# Minibinder mutations against a Weissella NlpC/P60 family protein

The target was an NlpC/P60 family protein from Weissella.

Target sequence: MPFKIEPGRVVHFNDFDQADAEILFEPPVADKPVQITASNFARKTTGARIQRTMLQMIMENICERLTVILEEVLDVPYLKDGQSVDKGFDTGGLIQYMFNKVVGVGFPHEVGEQMKSVTQFQVSEALPGDLLVWGSALLPTTAGIYIGGGKYVTVDVFTEKVTIKSISRKWLPDFVGAIR

Starting minibinder: SQEEMVPILQRILKIVEKNKDESVEEIEEKLSPEERIVFEALRGLMPPAPAKDPKSIIRYIKAILFIFGVPVQ

Predicted structure:
Amino acid sequence: MPFKIEPGRVVHFNDFDQADAEILFEPPVADKPVQITASNFARKTTGARIQRTMLQMIMENICERLTVILEEVLDVPYLKDGQSVDKGFDTGGLIQYMFNKVVGVGFPHEVGEQMKSVTQFQVSEALPGDLLVWGSALLPTTAGIYIGGGKYVTVDVFTEKVTIKSISRKWLPDFVGAIR
Amino acid sequence: SQEEMVPILQRILKIVEKNKDESVEEIEEKLSPEERIVFEALRGLMPPAPAKDPKSIIRYIKAILFIFGVPVQ
């Protein structure tokens, strides 16, 4: 398999800096100086540890599913209104199929309606499995599923099949969406 | 571990579903200490607005359980 999605490693895009695609993103820990009792400190540390562990378990499972699903869908030809590996996909059908398989959510076929079914995030907050859209809900120009490492899967207009592409630093998605 | 997390999430889901018209603060009062820690952790993974909405929380817990391979009703 030429691609493997790495659990526990998150790559974010912010600017035209070349390092954005290759650097492990570690959000700044903004602990303000406060009066801390022993019980408050212990509770805060435990909660942060549980949150990190939960996120890691979620991402490990999503990345495993994405890896399996990519083998299934890559190179499947474009079909207008297509929703299945057997018949082909358009962009909305691919996203619908993948979201159903990864997170168990039934999406409408149309990308604009899919955007209404999720919560919007900043591009820098994108995680593997998230919806990426270029354009608007009324006029989406392209869309896909983020797979980490600055890459996404879509139905490419030039190859006319399901293809992995890199996110251009000069043309970032206008919308990132997830169930969270 | 995931095996330990699933039963806790299932208990939280039942309590939130039963109390979906109440505030998050009121729901927290009905959780055990263990459940509260997990509840706050999952809300920390959500944006601020959905993290205050019980319906959004229910949807996310169901997605997490599905991701962990657990049948969700």
């Amino acid at each position: 398999m030429p691609f493997k999605i790495e659990p526990g490693r998150v790559v974010h895009f912010n600017d035209f800096d070349q390092a954005d695609a290759e650097i492990l993103f570690e959000p700044p820990v903004a602990d303000k100086p406060v009066q801390i009792t022993a019980s408050n400190f212990a509770r805060k540390t435990t909660g942060a540890r549980i949150q990190r562990t939960m996120l890691q378990m979620i991402m490990e499972n999503i990345c495993e599913r994405l890896t399996v699903i990519l083998e299934e869908v890559l190179d499947v030809p474009y079909l207008k209104d297509g929703q299945s590996v057997d018949k082909g996909f358009d962009t909305g059908g691919l996203i619908q199929y993948m979201f159903n398989k990864v997170v168990g959510v039934g999406f409408p076929h149309e990308v604009g309606e899919q955007m209404k079914s999720v919560t919007q995030f900043q591009v820098s907050e994108a995680l593997p499995g998230d919806l990426l859209v270029w354009g608007s809900a009324l006029l989406p120009t392209t869309a896909g599923i983020y797979i980490g490492g600055g890459k996404y899967v879509t139905v490419d207009v030039f190859t006319e099949k399901v293809t992995i592409k890199s996110i251009s630093r000069k043309w970032l998605p206008d919308f990132v969406g997830a169930i969270r | 571990s995931q095996e330990e997390m699933v039963p806790i999430l299932q208990r939280i889901l039942k309590i939130v579903e039963k109390n979906k018209d109440e505030s998050v603060e009121e729901i927290e009062e009905k959780l055990s200490p263990e459940e509260r820690i997990v509840f706050e952790a999952l809300r920390g993974l959500m944006p601020p607005a959905p993290a205050k909405d019980p319906k959004s929380i229910i949807r996310y817990i169901k997605a997490i359980l599905f991701i962990f391979g657990v049948p969700v009703q």

Every structure and binding effect described here was predicted by computation, not measured.

## Round 1: L45M

L45M was predicted to bind far worse than the starting design, the first incumbent. In binder helix 3, leucine had rested against target Q51, M54 and L55. Methionine kept those partners and also reached target I58, so lost contacts did not explain the drop. Branched leucine may have fitted better than a longer, more flexible chain.

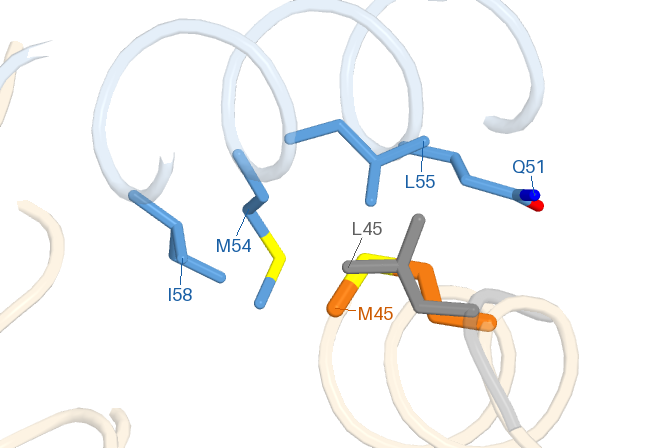
L45M beside target Q51, M54, L55 and I58, with the old side chain gray, the new one orange and target residues blue. Each close-up shows one of several predicted models, with close polar atoms joined by dashes; the text follows the consensus of the predictions, so the two can differ.

## Round 2: A41I+Y60L+F66Y

A41I+Y60L+F66Y scored far below the incumbent. In binder helix 5, L60 still met target R180, and Y66 added a hydrogen bond to the target N100 backbone. In helix 3, I41 gained target M54, but binder I37, G44 and L45 lost their respective contacts with target I50, Q51 and M54. The bulkier isoleucine may have displaced that helix, although its effect was not isolated.

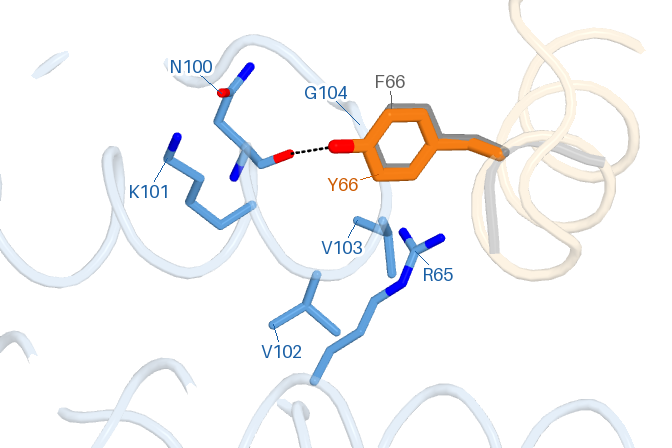
F66Y with target R65 and N100 through G104.

## Round 3: S1E+A41S+F68A

S1E+A41S+F68A was a much poorer predicted binder. The variant could not be placed reliably, leaving its contacts unknown. In the incumbent, S1 had grazed target M57, A41 had met target I50 and Q51, and F68 in helix 5 had covered target M57 and I58. Removing that ring plausibly cost hydrophobic burial, though any of the mutations could have contributed.

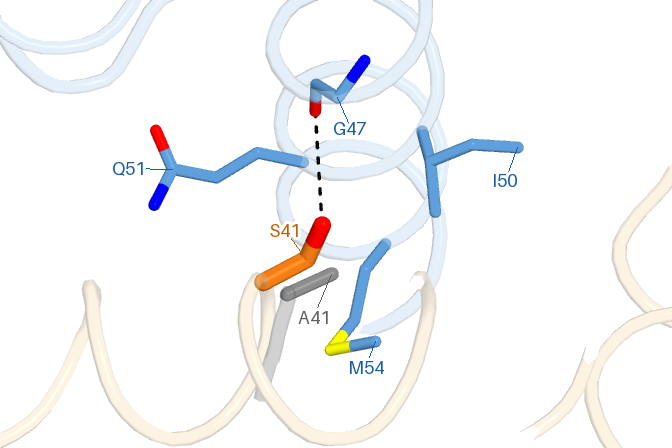
A41S near target G47, I50, Q51 and M54.

## Round 4: A41Y+R59Y+A63E

A41Y+R59Y+A63E was far inferior by the score, and its position on the target was uncertain. Binder R59 in helix 5 had touched target I179 and hydrogen-bonded to its backbone, while A63 had lain lightly against target V103 and I179. Crowding at position 41, loss of the arginine bond and a charge beside nonpolar residues were all possible causes.

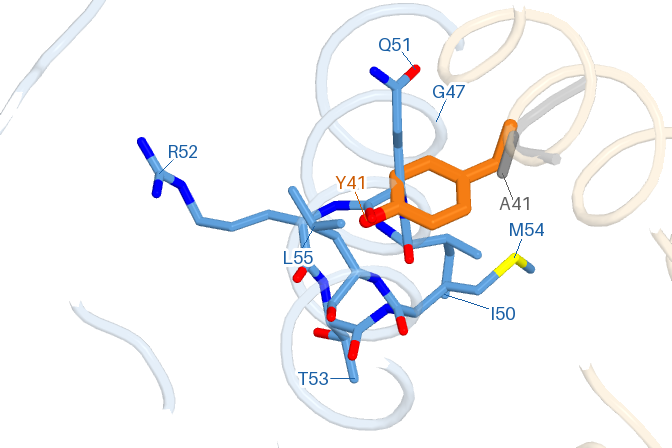
A41Y laid onto the incumbent's pose, near target G47 and I50 through L55.

## Round 5: P47L

P47L was predicted to be strongly damaging. The proline, in the loop after binder helix 3, had contacted target T119 and F121, whereas leucine retained only F121. Binder I37 also lost target I50, and binder R59 no longer lay against target I179. These distant losses suggested that changing the loop had shifted how the binder sat.

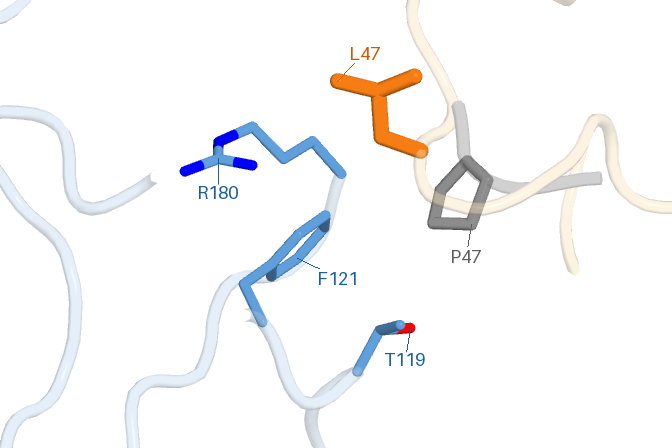
P47L with target T119, F121 and R180.

## Round 6: L45K

L45K scored far below the incumbent, and no dependable bound arrangement emerged. Leucine had occupied a largely nonpolar patch formed by target Q51, M54 and L55. Burying a charged lysine there would probably have cost hydration without supplying an opposite charge in return.

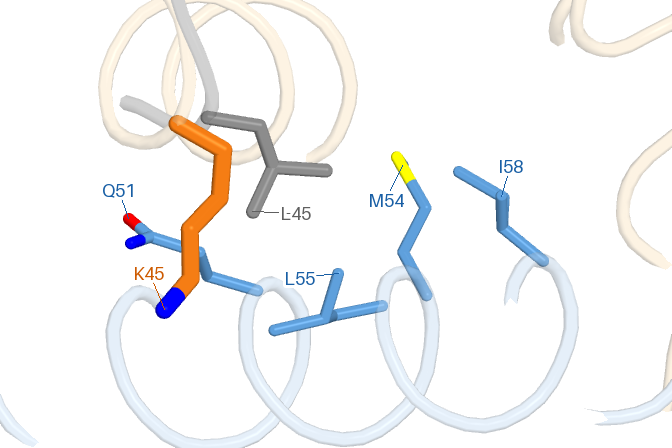
L45K superimposed on the incumbent's pose, with target Q51, M54, L55 and I58.

## Round 7: P47Y

With P47Y, the design was predicted to bind much worse. Tyrosine gave up the proline's contacts with target T119 and F121 and found no lasting replacement. An aromatic ring can stack against phenylalanine, but the binder loop apparently did not hold this one in a suitable position.

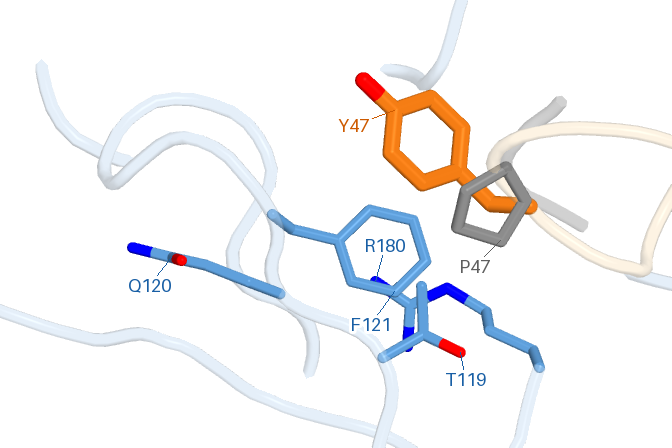
P47Y near target T119, Q120, F121 and R180.

## Round 8: S56R

S56R was predicted to bind better and became the incumbent. The serine in binder helix 5 had made no consistent contact with the target. Arginine hydrogen-bonded to target T119 and to the backbones of target I179 and R180. Its length and multiple donors probably let it reach loop acceptors that serine could not.

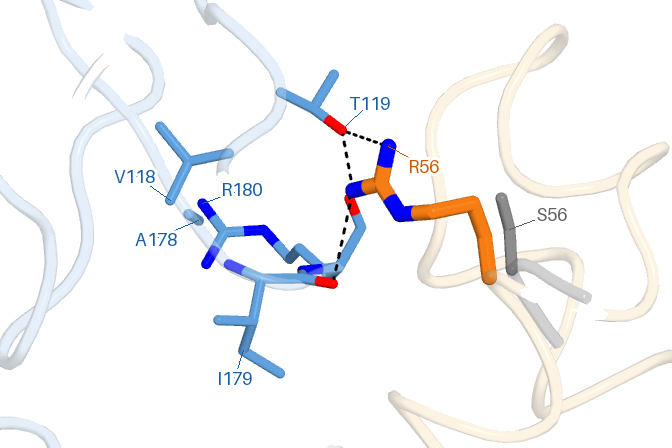
S56R with target V118, T119, A178, I179 and R180.

## Round 9: Q2N+P47V+A63F

Q2N+P47V+A63F was far inferior to the new incumbent by the score. In binder helix 1, N2 traded a hydrogen bond to target N61 for contact with target M57. Binder V47 kept target F121 but lost T119, while F63 spread across target I58, I62, V103, I179 and R180. Meanwhile, binder M5, I37 and M46 lost target M57, I50 and R180, respectively. The broader local packing apparently could not offset the disruption elsewhere.

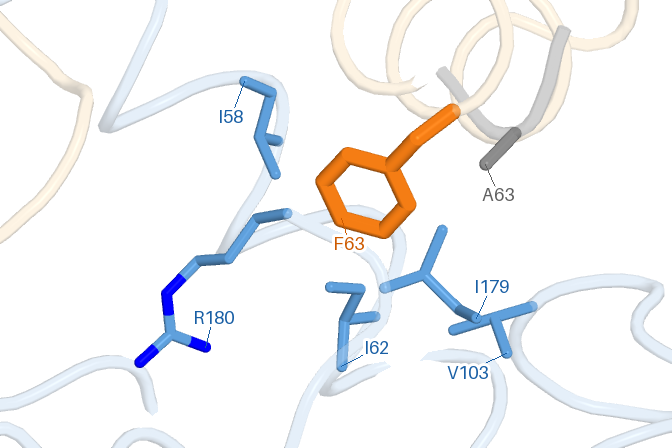
A63F among target I58, I62, V103, I179 and R180.

## Round 10: M5F+R59D+F66E

M5F+R59D+F66E gave a far poorer predicted binder. F5 in helix 1 added target I50 and T53, but D59 lost arginine's hydrogen bonds to the target S117 and I179 backbones. E66 kept a backbone hydrogen bond to target R65, while its packing shrank to target G104. Binder G44, L45 and I67 also lost contacts with target Q51, M54 and I58, respectively. No single mutation could be blamed.

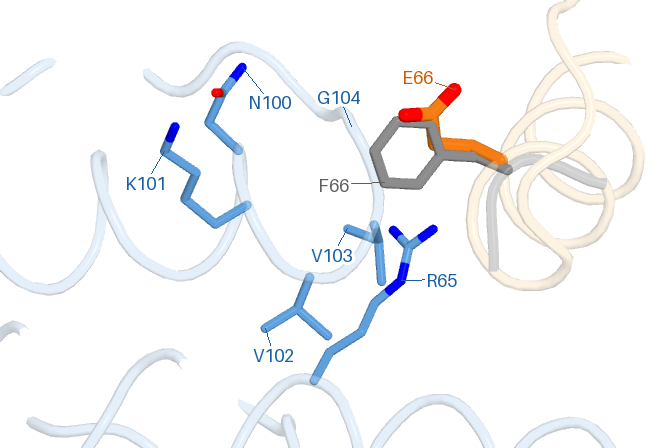
F66E beside target R65 and N100 through G104.

## Round 11: A63P+F66L+I67L

A63P+F66L+I67L was predicted to be severely damaging, and the modelled complex was too uncertain to interpret. Binder I67 had nestled among target I58, N61, I62 and V103, while F66 had covered target R65 and K101 through G104. Proline lacks a backbone hydrogen-bond donor and may have distorted helix 5, although the leucines could also have fitted poorly.

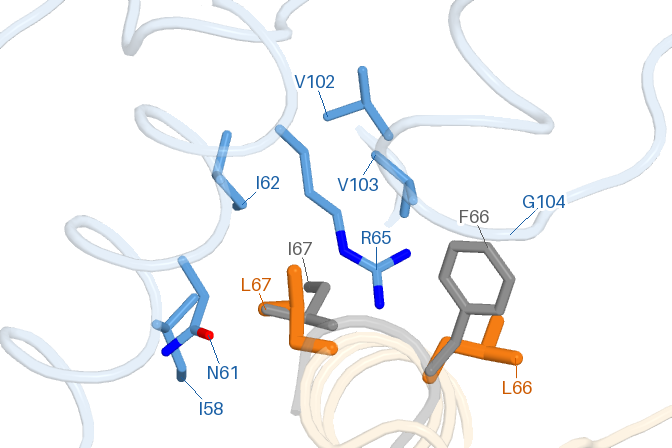
I67L and F66L with target I58, N61, I62, R65 and V102 through G104.

## Round 12: Q2M+A41V+M46Y

Q2M+A41V+M46Y scored far below the incumbent. Binder M2 lost the hydrogen bond to target N61, and V41 kept alanine's partners. In the loop, Y46 retained target R180 and added L55 and L127, while binder R56 gained packing against target T119. However, binder P47 left target T119 and F121, and the G44 backbone lost its bond to target Q51. Accommodating the larger side chains may have moved the loop.

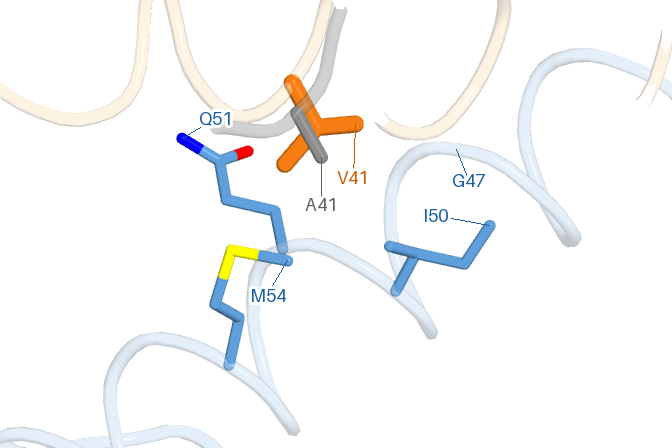
A41V beside target G47, I50, Q51 and M54.

## Round 13: V38H+P47S+A63S

V38H+P47S+A63S was superior by the score and was carried forward alongside S56R. In helix 3, V38 had only brushed target M54, whereas H38 rested against target I50. Binder S47 kept target F121 and lost T119, but formed a backbone-to-backbone hydrogen bond with target R180. S63 hydrogen-bonded to the target V103 backbone. Together these gains seemed to outweigh the loss of binder R59's bond to target I179, though their separate contributions were unknown.

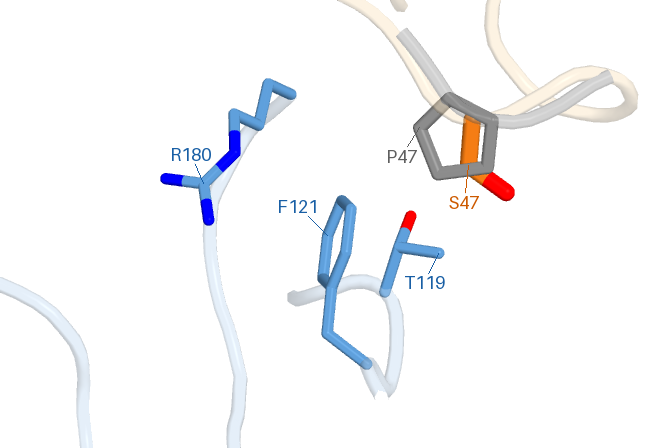
P47S with target T119, F121 and R180.

## Round 14: F66D

F66D was predicted to be tolerated, scoring about level with the incumbent, which was retained. Aspartate kept the backbone hydrogen bond to target R65 and added a salt bridge with it. Of the ring's packing, only target G104 remained, and binder I67 lost its backbone bond to target R65. The charge pair may have compensated for those losses.

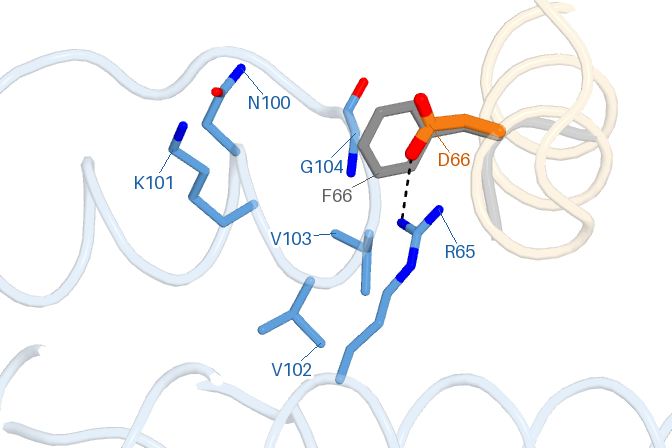
F66D near target R65 and N100 through G104.

## Round 15: R59Q

R59Q was predicted to bind about as well as the incumbent and was not adopted. Glutamine stayed against target I179 but lost the hydrogen bond to the target S117 backbone. Neither that bond nor the positive charge appeared important in this background.

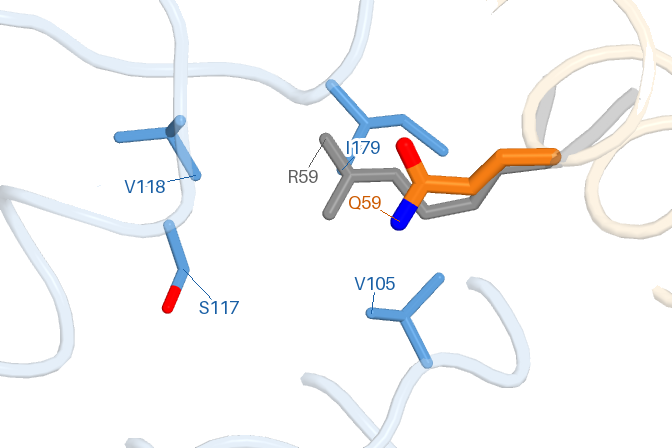
R59Q with target V105, S117, V118 and I179.

## Round 16: R56M

R56M scored about the same, leaving the incumbent in place. Methionine lost the hydrogen bonds to target T119 and the I179 backbone and made no persistent contact. Given the earlier benefit of S56R, the contacts did not explain this result. The round 13 mutations may have made those bonds dispensable, or both arginine and methionine may have supported the helix better than serine.

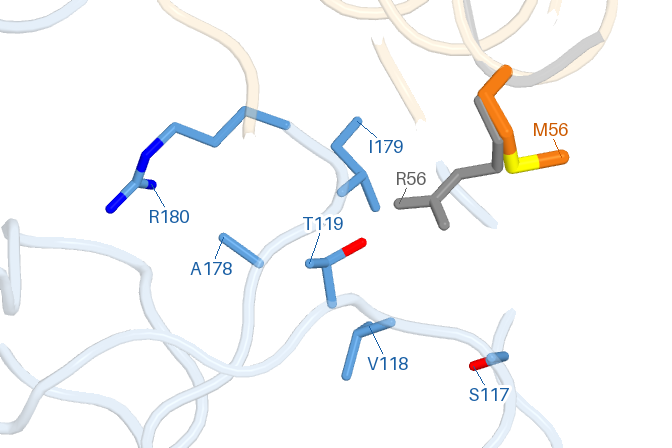
R56M beside target S117 through T119 and A178 through R180.

## Final design: V38H+P47S+S56R+A63S

The round 13 incumbent was the best design overall. It scored far above the start, and its interface was predicted with confidence.

Final sequence: SQEEMVPILQRILKIVEKNKDESVEEIEEKLSPEERIHFEALRGLMSPAPAKDPKRIIRYIKSILFIFGVPVQ

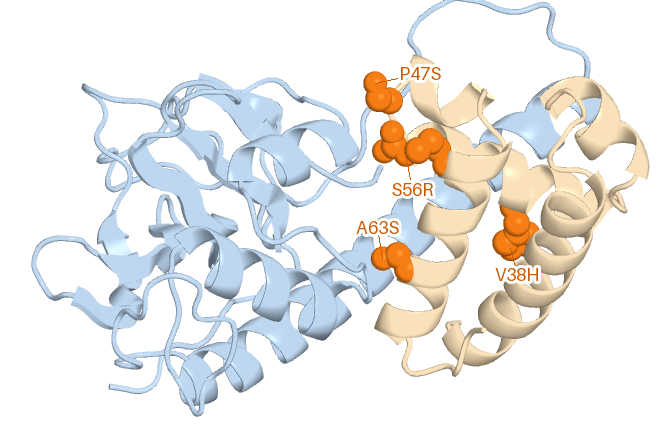
The final complex, with the target pale blue, the binder pale orange and the V38H, P47S, S56R and A63S side chains as orange spheres.

## What the predictions favored

The predictions favored a nonpolar face against target I50, M54, L55, M57, I58 and I62, supplied by binder M5, A41, L42, L45, I64, I67 and F68. Leucine was strongly preferred to methionine or lysine at position 45. Alanine remained the safest choice at 41, as did glutamine at 2 for its bond to target N61, although both were replaced only in combinations.

Around that face, the favored design combined binder H38 with small serines at 47 and 63, both hydrogen-bonded to the target backbone. Arginine scored above serine at 56, though methionine later matched it. Position 59 accepted arginine or glutamine against target I179, and position 66 accepted either phenylalanine packing or an aspartate paired with target R65.

The predictions argued against bulky residues at binder position 47 and, less directly, against large, charged or helix-breaking residues at 63. Extra contacts from a bigger side chain were a poor guide to predicted binding when established contacts elsewhere were lost.